Mutations in a nanobody modelled against a Pisolithus ricin B lectin domain-containing protein

The target is a ricin B lectin domain-containing protein from Pisolithus, or possibly one domain of it.

Target sequence: MAITPGKYRIATALNRERSIGVDPRTNDAHKRVIVVPEDFPIQASLWRVDSTEADGVYLLSVLGADAVDTDAKVFANYGVDSQKWRIGTNSHPDGYFIRRVDNNLTWFLPETTDFTQVELKEHQIGIGKNFLFHFEPLVGDE

Starting nanobody, numbered sequentially rather than by an antibody scheme: QVQLQESGGGLVQAGGSLRLSCAASGNISSLDSIGWYRQAPGKEREFVAAIILGVTPVYADSVKGRFTISRDNAKNTVYLQMNSLKPEDTAVYYCASKDHDYWGQGTQVTVSS

Predicted complex (target, then binder):
Amino acid sequence: MAITPGKYRIATALNRERSIGVDPRTNDAHKRVIVVPEDFPIQASLWRVDSTEADGVYLLSVLGADAVDTDAKVFANYGVDSQKWRIGTNSHPDGYFIRRVDNNLTWFLPETTDFTQVELKEHQIGIGKNFLFHFEPLVGDE
Amino acid sequence: QVQLQESGGGLVQAGGSLRLSCAASGNISSLDSIGWYRQAPGKEREFVAAIILGVTPVYADSVKGRFTISRDNAKNTVYLQMNSLKPEDTAVYYCASKDHDYWGQGTQVTVSS
């Protein structure tokens, strides 16, 4: 099932109350993508999903920084080039996977503790909610 | 339908200062951030700084402590104050929206040694 381009809150399937985003308090251009504390401003976890020319393949950004991976960890980076992500459900009831387009490395959240960084891991059969995320649409946000 | 116009570039000696301006016009109510980028001859365009509504401004490591980005909402203008300029800062400087949908034409900054 395709995701409609737009603005979303991304939550972990491990705990739908826990948002994924960045620390808005630092001035770093290469920010860790993390479980954000509940008291962070909404902008810290306000994602933009953009379509690409390929079905099921999207661009993801937060605070104007594009989601990228480095050393099997997910970052949000301020630059001119964007990284593409395959996003799909495969009819999974607990959310979407977010995967590199060129291999099976998939967003993985090891735990829901504040500041835990999203990693990339090989998606294996039987590995559950650590690989899954909810995309909650935001409408009329301004 | 946003237009971005840079100004303030010029020739300056190393150690000097310049302030660049990025004036935004058109449907600016849809803008939530504006960034500065630069491109030196023979190099790829690179990120310099961005200002995002309600968030701490972000900077490239190469300019932290020397450059300051700020916004005047009444004038719909974003500024880049560049202090302690180095010859390595020589480039065409561009402002752009966060989605890179809208770019200015660029303004030349040249830092002589």

All structures and binding effects described here are computed with a model rather than measured.

The first variant carries K98R in the binder's CDR3 loop, where Lys98 rests against target Gly64. Predicted affinity after K98R stands about level with that of the parent sequence, here the starting nanobody, which is retained. Arg98 still meets Gly64 but lies near the like charges of target Lys7 and Arg48, and binder Thr56 loses a hydrogen bond to the backbone of target Pro24. Exchanging one cation for another probably offers little beside this basic patch.

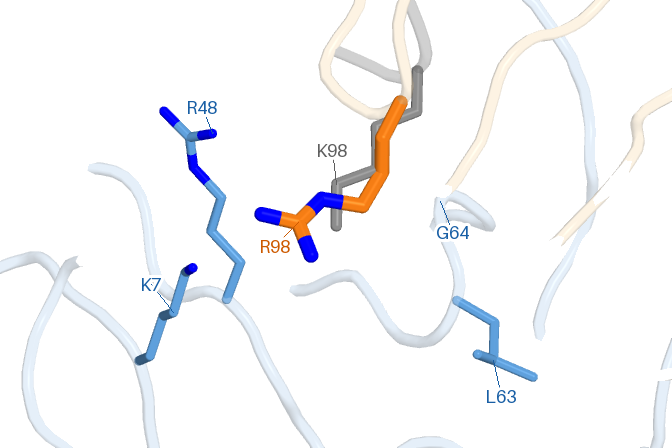
K98R is shown with the old side chain in gray, the new one in orange, and target Lys7, Arg48, Leu63 and Gly64 in blue. Dashes in these pictures mark polar contacts in a single prediction; the description keeps to bonds found in a majority of the models.

D99E lengthens CDR3 residue Asp99, which lies against target Arg48 and forms a salt bridge with it. The change seems to help predicted binding, and this variant becomes the parent sequence. Glu99 only grazes target Arg48 and Gly64 and lacks the salt bridge, so its contacts do not explain the gain.

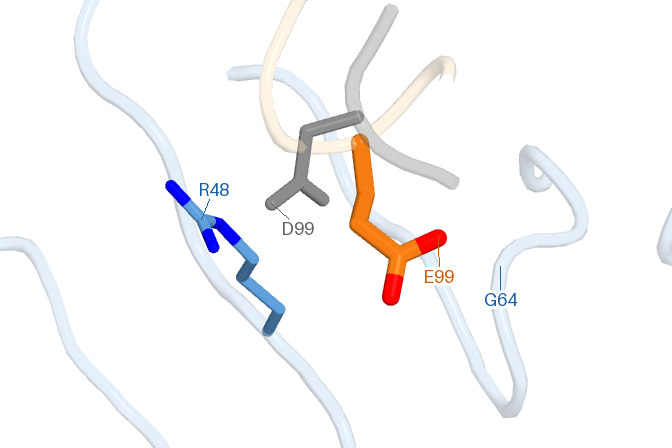
D99E is shown with target Arg48 and Gly64.

V58Y replaces CDR2 residue Val58, which sits against target Asn27, Asp28 and Tyr78. Against the parent sequence, the variant is predicted to be far worse and is discarded. The model finds no reliable bound arrangement. A plausible reason is that an aromatic ring cannot fit the space that valine occupies.

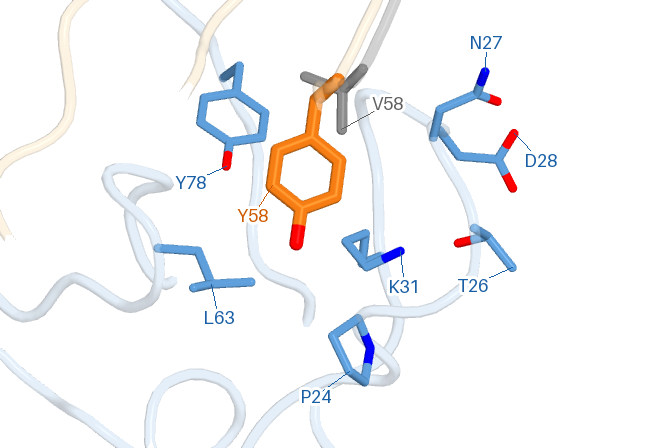
V58Y is shown with target residues including Asn27, Asp28 and Tyr78.

D32N removes the charge of CDR1 residue Asp32, which forms a salt bridge with target Lys7. Computed affinity after D32N is about that of the parent sequence, which stays in place. Asn32 brushes target Leu63 and Gly64, binder Glu99 settles against Gly64, and binder Thr56 loses a hydrogen bond to the target Pro24 backbone. The salt bridge thus appears dispensable, or its loss is offset.

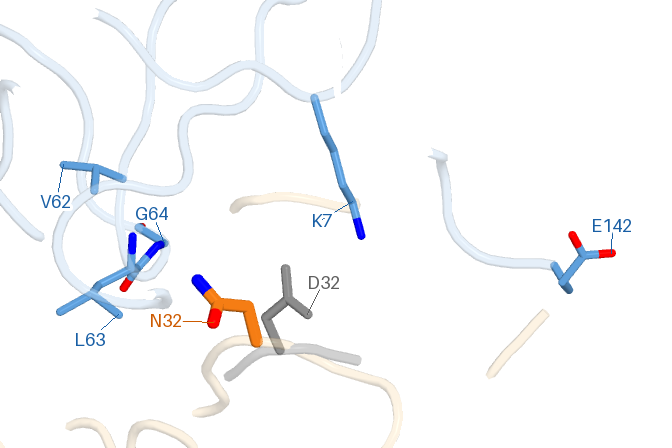
D32N is shown with target Lys7, Val62, Leu63, Gly64 and Glu142.

S30Y/D32E alters CDR1 at Ser30, which lightly touches target Glu142, and at Asp32, the partner of target Lys7. The pair seems to do little to predicted binding and is not kept. Tyr30 finds no stable target contact, Glu32 preserves the salt bridge, and binder Thr56 loses hydrogen bonds to the backbone of target Pro24 and Arg25. Neither larger side chain appears to add a useful interaction.

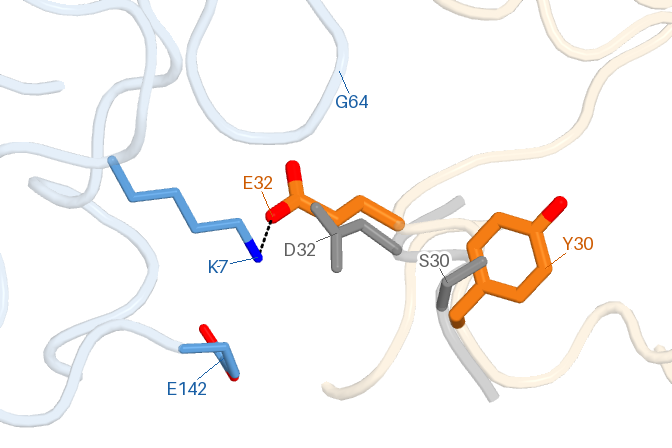
S30Y/D32E is shown with target Lys7, Gly64 and Glu142.

H100Y changes CDR3 residue His100, which makes only marginal contact with target Arg48. Compared with the parent sequence, the variant is computed to be roughly equivalent and is set aside. Tyr100 engages Arg48 just as faintly, and binder Thr56 again loses a hydrogen bond to target Pro24. A different ring apparently does little for this arginine.

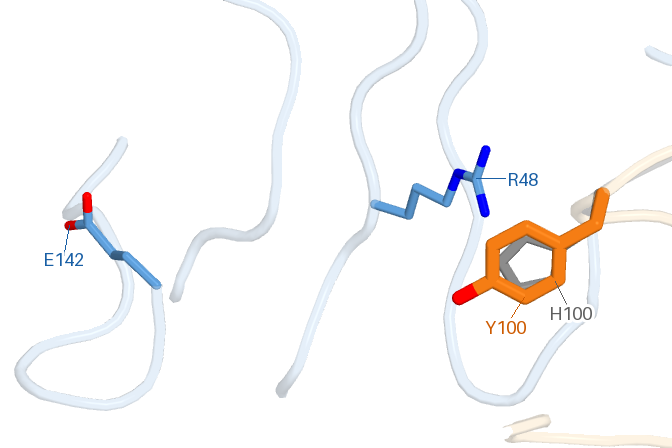
H100Y is shown with target Arg48 and Glu142.

S33A/K98R combines mutations in CDR1 and CDR3. Binder Ser33 skims target Leu63 and Gly64, while Lys98 in the current parent sequence forms a salt bridge with target Asp66, hydrogen-bonds to the target Gly79 backbone and leans on target Val80. Predicted affinity after S33A/K98R stands about level with that of the parent sequence, and neither mutation is carried forward. Arg98 keeps the lysine's contacts and adds a hydrogen bond to the Val80 backbone, and Ala33 lightly touches target Leu63, Gly64 and Tyr78. Either cation seems able to pair with Asp66.

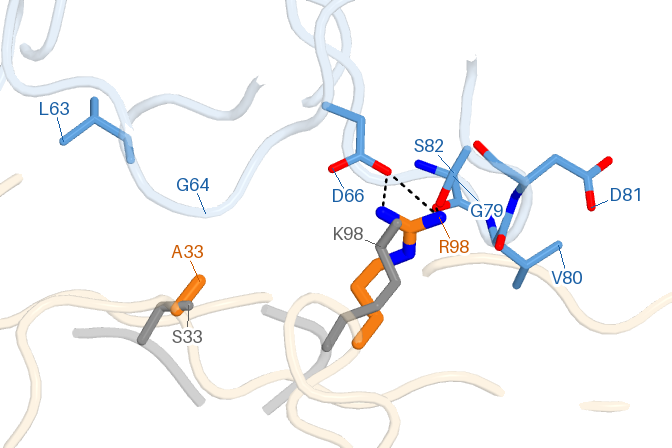
S33A/K98R is shown with target residues including Leu63, Gly64, Asp66, Gly79 and Val80.

H100D places an acid at binder His100, on the fringe of target Arg48. The change seems to improve modelled binding, and the parent sequence now carries D99E/H100D. Asp100 forms a salt bridge with Arg48, although binder Thr56 loses its backbone-to-backbone hydrogen bond with target Pro24. Since tyrosine makes little difference here, charge complementarity is the likely source of the gain.

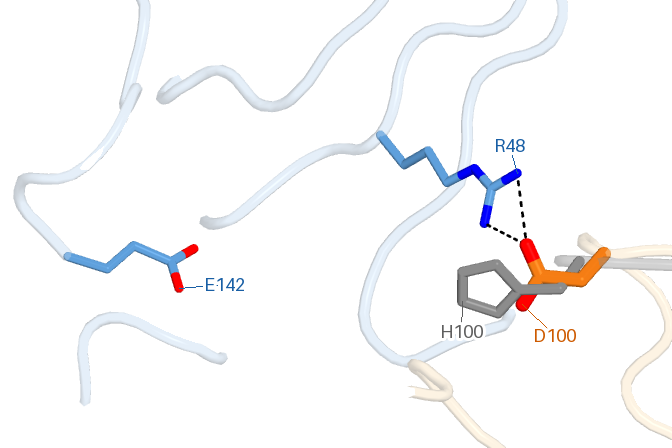
H100D is shown with target Arg48 and Glu142.

E99Y replaces binder Glu99, which now contacts target Gly64 and hydrogen-bonds through its own backbone to target Arg48. Relative to the parent sequence, the variant is predicted to be worse and is dropped. Tyr99 keeps the backbone bond, lies against target Arg48, Ser61, Gly64 and Asp66, and hydrogen-bonds to Gly64 and Asp66. These added contacts do not explain the decline, which may reflect the cost of accommodating a rigid ring.

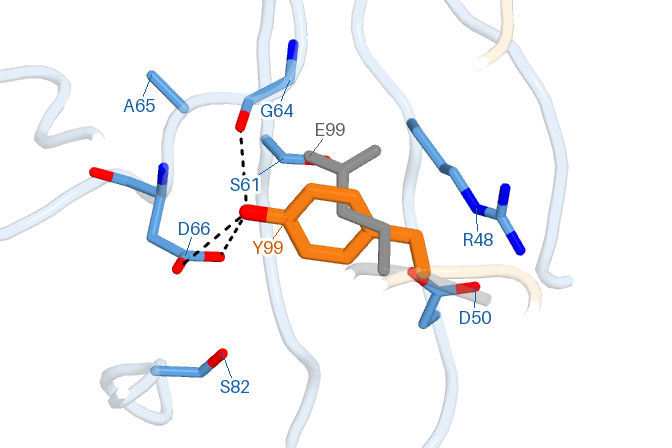
E99Y is shown with target residues including Arg48, Ser61, Gly64 and Asp66.

P57D changes CDR2 residue Pro57, which only grazes target Thr26 and Asn27. Expected affinity after P57D is about level with that of the parent sequence, which is retained. The Asp57 backbone hydrogen-bonds to Asn27, and the binder shifts on the target. Binder Leu53 gains contact with target Pro24 and Pro41, binder Asp32 trades its salt bridge to target Lys7 for contact with target Gln43, and binder Tyr37 and Arg45 leave target Val80. The gains and losses plausibly cancel.

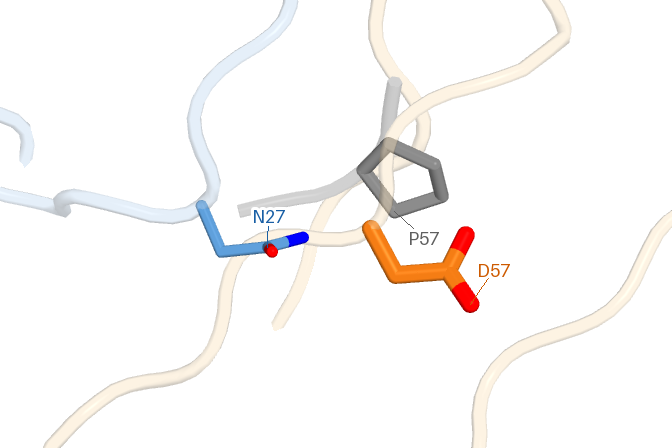
P57D is shown with target Asn27.

Y59V alters CDR2 residue Tyr59, whose backbone hydrogen-bonds to that of target Asn27. The change seems to hurt predicted binding and is not kept. Val59 retains that bond, binder Thr56 regains its backbone pairing with target Pro24, and binder Val58 exchanges contact with target Asp28 for target Ala29. A side chain branched next to the backbone may disturb the seating of this segment, though the contacts give no clear cause.

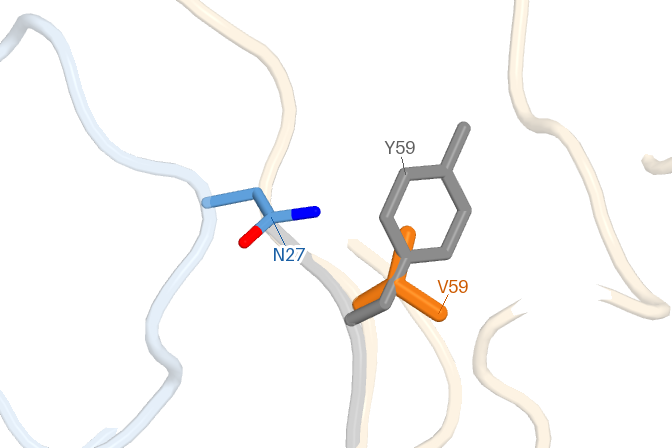
Y59V is shown with target Asn27.

D32Q/V58H changes binder Asp32, now salt-bridged to target Lys7 and Arg48, and binder Val58, which lies against target Asn27, Asp28 and Tyr78. Set against the parent sequence, the variant is computed to be far worse and is discarded. The binder cannot be placed on the target with confidence. The resemblance to V58Y suggests that a ring at position 58 is at fault, but neither mutation is tested alone.

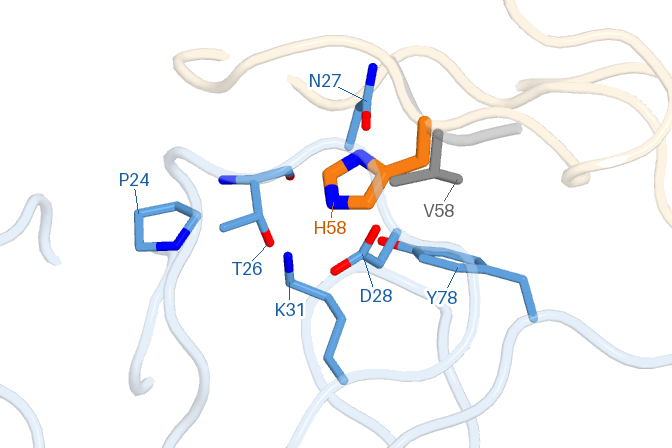
V58H is shown with target residues including Asn27, Asp28 and Tyr78.

E99I puts a branched hydrocarbon in place of binder Glu99, which touches target Gly64 and bonds through its backbone to target Arg48. Predicted affinity after E99I stands far below that of the parent sequence, so glutamate stays. Ile99 keeps the backbone bond and rests on Arg48, but the salt bridges from binder Asp32 to target Lys7 and from binder Asp100 to Arg48 disappear, as does contact between binder Lys98 and target Val80. Isoleucine may reshape the loop and displace neighbouring charged groups.

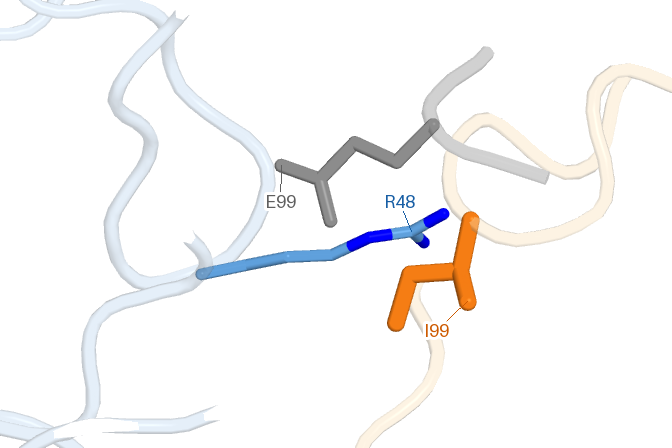
E99I is shown with target Arg48, with the old binder laid onto the new pose.

Y59A removes the ring of binder Tyr59, the backbone partner of target Asn27. The change seems to leave modelled binding about the same and is not carried forward. Ala59 has only glancing contact with target Asn27 and Ala29. The ring therefore appears unnecessary, and the Y59V penalty more likely comes from valine's shape than from the loss of tyrosine.

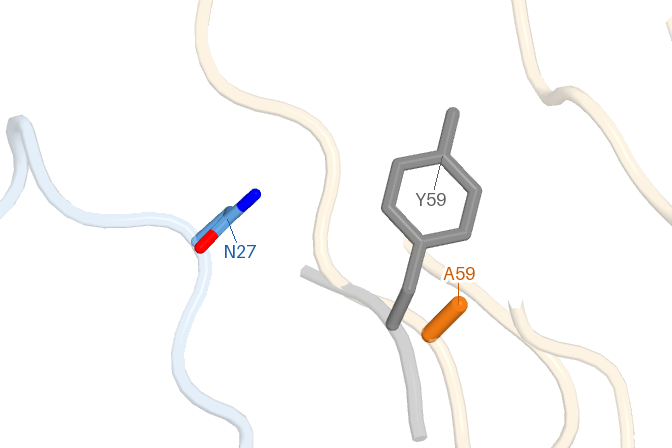
Y59A is shown with target Asn27.

D32N/P57S replaces binder Asp32, which pairs with target Lys7 and Arg48, and binder Pro57, which brushes target Thr26 and Asn27. Against the parent sequence, the variant is predicted to be better, and both mutations are carried forward with D99E/H100D. Asn32 lies against target Gln43 and Leu63, while Ser57 only skims Asn27. The binder shifts, so that its Ser33 contacts Leu63 and hydrogen-bonds to that residue's backbone, and its Leu53 meets target Pro24. In the binder framework, Tyr37 and Arg45 leave target Val80, and Phe47 leaves target Ala29. Closer seating around Leu63 may explain the gain. D32N alone is neutral in an earlier parent sequence and P57S is never tested alone, so neither can take sole credit.

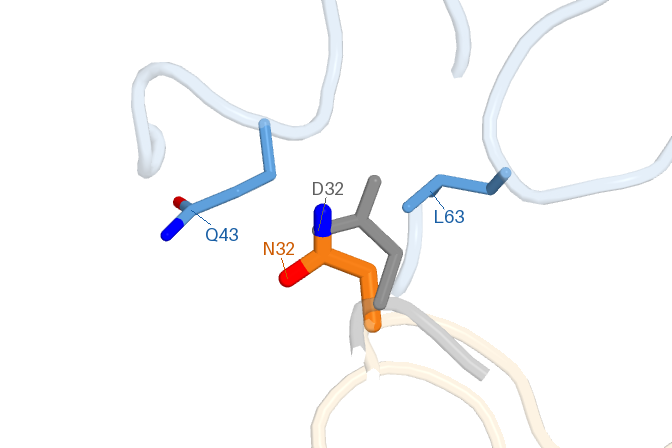
D32N is shown with target Gln43 and Leu63, with the old binder laid onto the new pose.

E99I is next made in this new parent sequence, where binder Glu99 forms a salt bridge with target Lys7 and bonds through its backbone to target Arg48. The change seems to hurt predicted binding severely and is discarded. Ile99 keeps the backbone bond and touches target Leu46 but cannot pair with Lys7. Binder Asn32 and Leu53 lose contact with target Leu63, and binder Lys98 loses its backbone hydrogen bond to Arg48. In both poses, isoleucine appears to disrupt contacts well beyond its own.

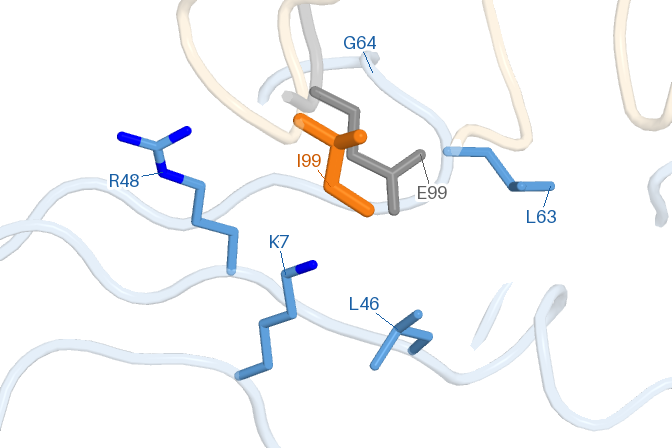
E99I is shown with target Lys7, Leu46, Arg48, Leu63 and Gly64.

E99Q swaps the acid of binder Glu99, the partner of target Lys7 and Arg48, for an amide of similar shape. Compared with the parent sequence, the variant is computed to be about equivalent, and glutamate is retained. Gln99 lacks the salt bridge but keeps the backbone bond to Arg48, hydrogen-bonds to the backbone of target Ser61, Leu63 and Gly64, and lies along target Val62, Leu63 and Gly64. Binder Asn32 loses contact with Leu63. Negative charge thus seems optional here when a flexible polar side chain can supply hydrogen bonds instead.

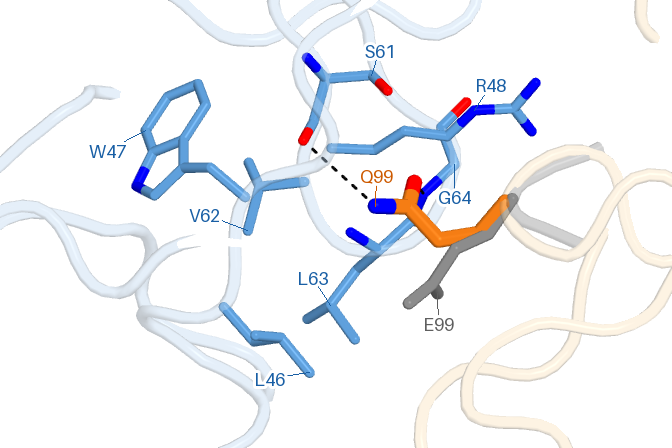
E99Q is shown with target residues including Arg48, Ser61, Val62, Leu63 and Gly64.

The best design overall is D32N/P57S/D99E/H100D. It is predicted to bind far better than the starting nanobody, and its interface is modelled with confidence.

Final sequence: QVQLQESGGGLVQAGGSLRLSCAASGNISSLNSIGWYRQAPGKEREFVAAIILGVTSVYADSVKGRFTISRDNAKNTVYLQMNSLKPEDTAVYYCASKEDDYWGQGTQVTVSS

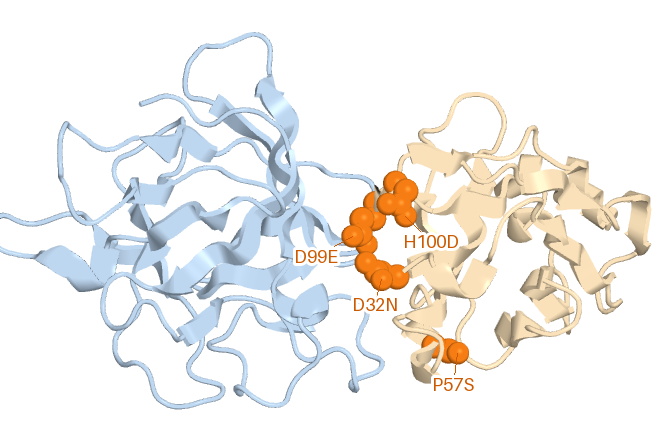
The final complex is shown with the target in pale blue, the binder in pale orange, and side chains that differ from the start as orange spheres.

The predictions favor a binder whose CDR3 complements the target's charges. In the final model, binder Glu99 and Asp100 pair with target Lys7, binder Lys98 pairs with target Asp66, and the backbones of Lys98 and Glu99 hydrogen-bond to target Arg48. Binder position 98 accepts lysine or arginine in the backgrounds tested, position 99 favors a long, flexible polar side chain such as glutamate or glutamine, and position 100 favors aspartate over histidine or tyrosine.

The rest of the modelled interface depends largely on close fit. Binder Asn32, Ser33, Ile52 and Leu53 gather around target Leu63, binder Phe47, Ile52 and Val58 cover target Tyr78, and binder Thr56 lies along target Pro24, Arg25 and Asn27. Of these binder residues, Phe47, Ile52, Leu53 and Thr56 are never varied, so their roles rest on contacts alone. The predictions favor compact valine at binder position 58 and the small, neutral polar pair Asn32 and Ser57. They disfavor a ring at 58, valine at 59, and tyrosine or especially isoleucine at 99, even where the new side chain adds contacts of its own.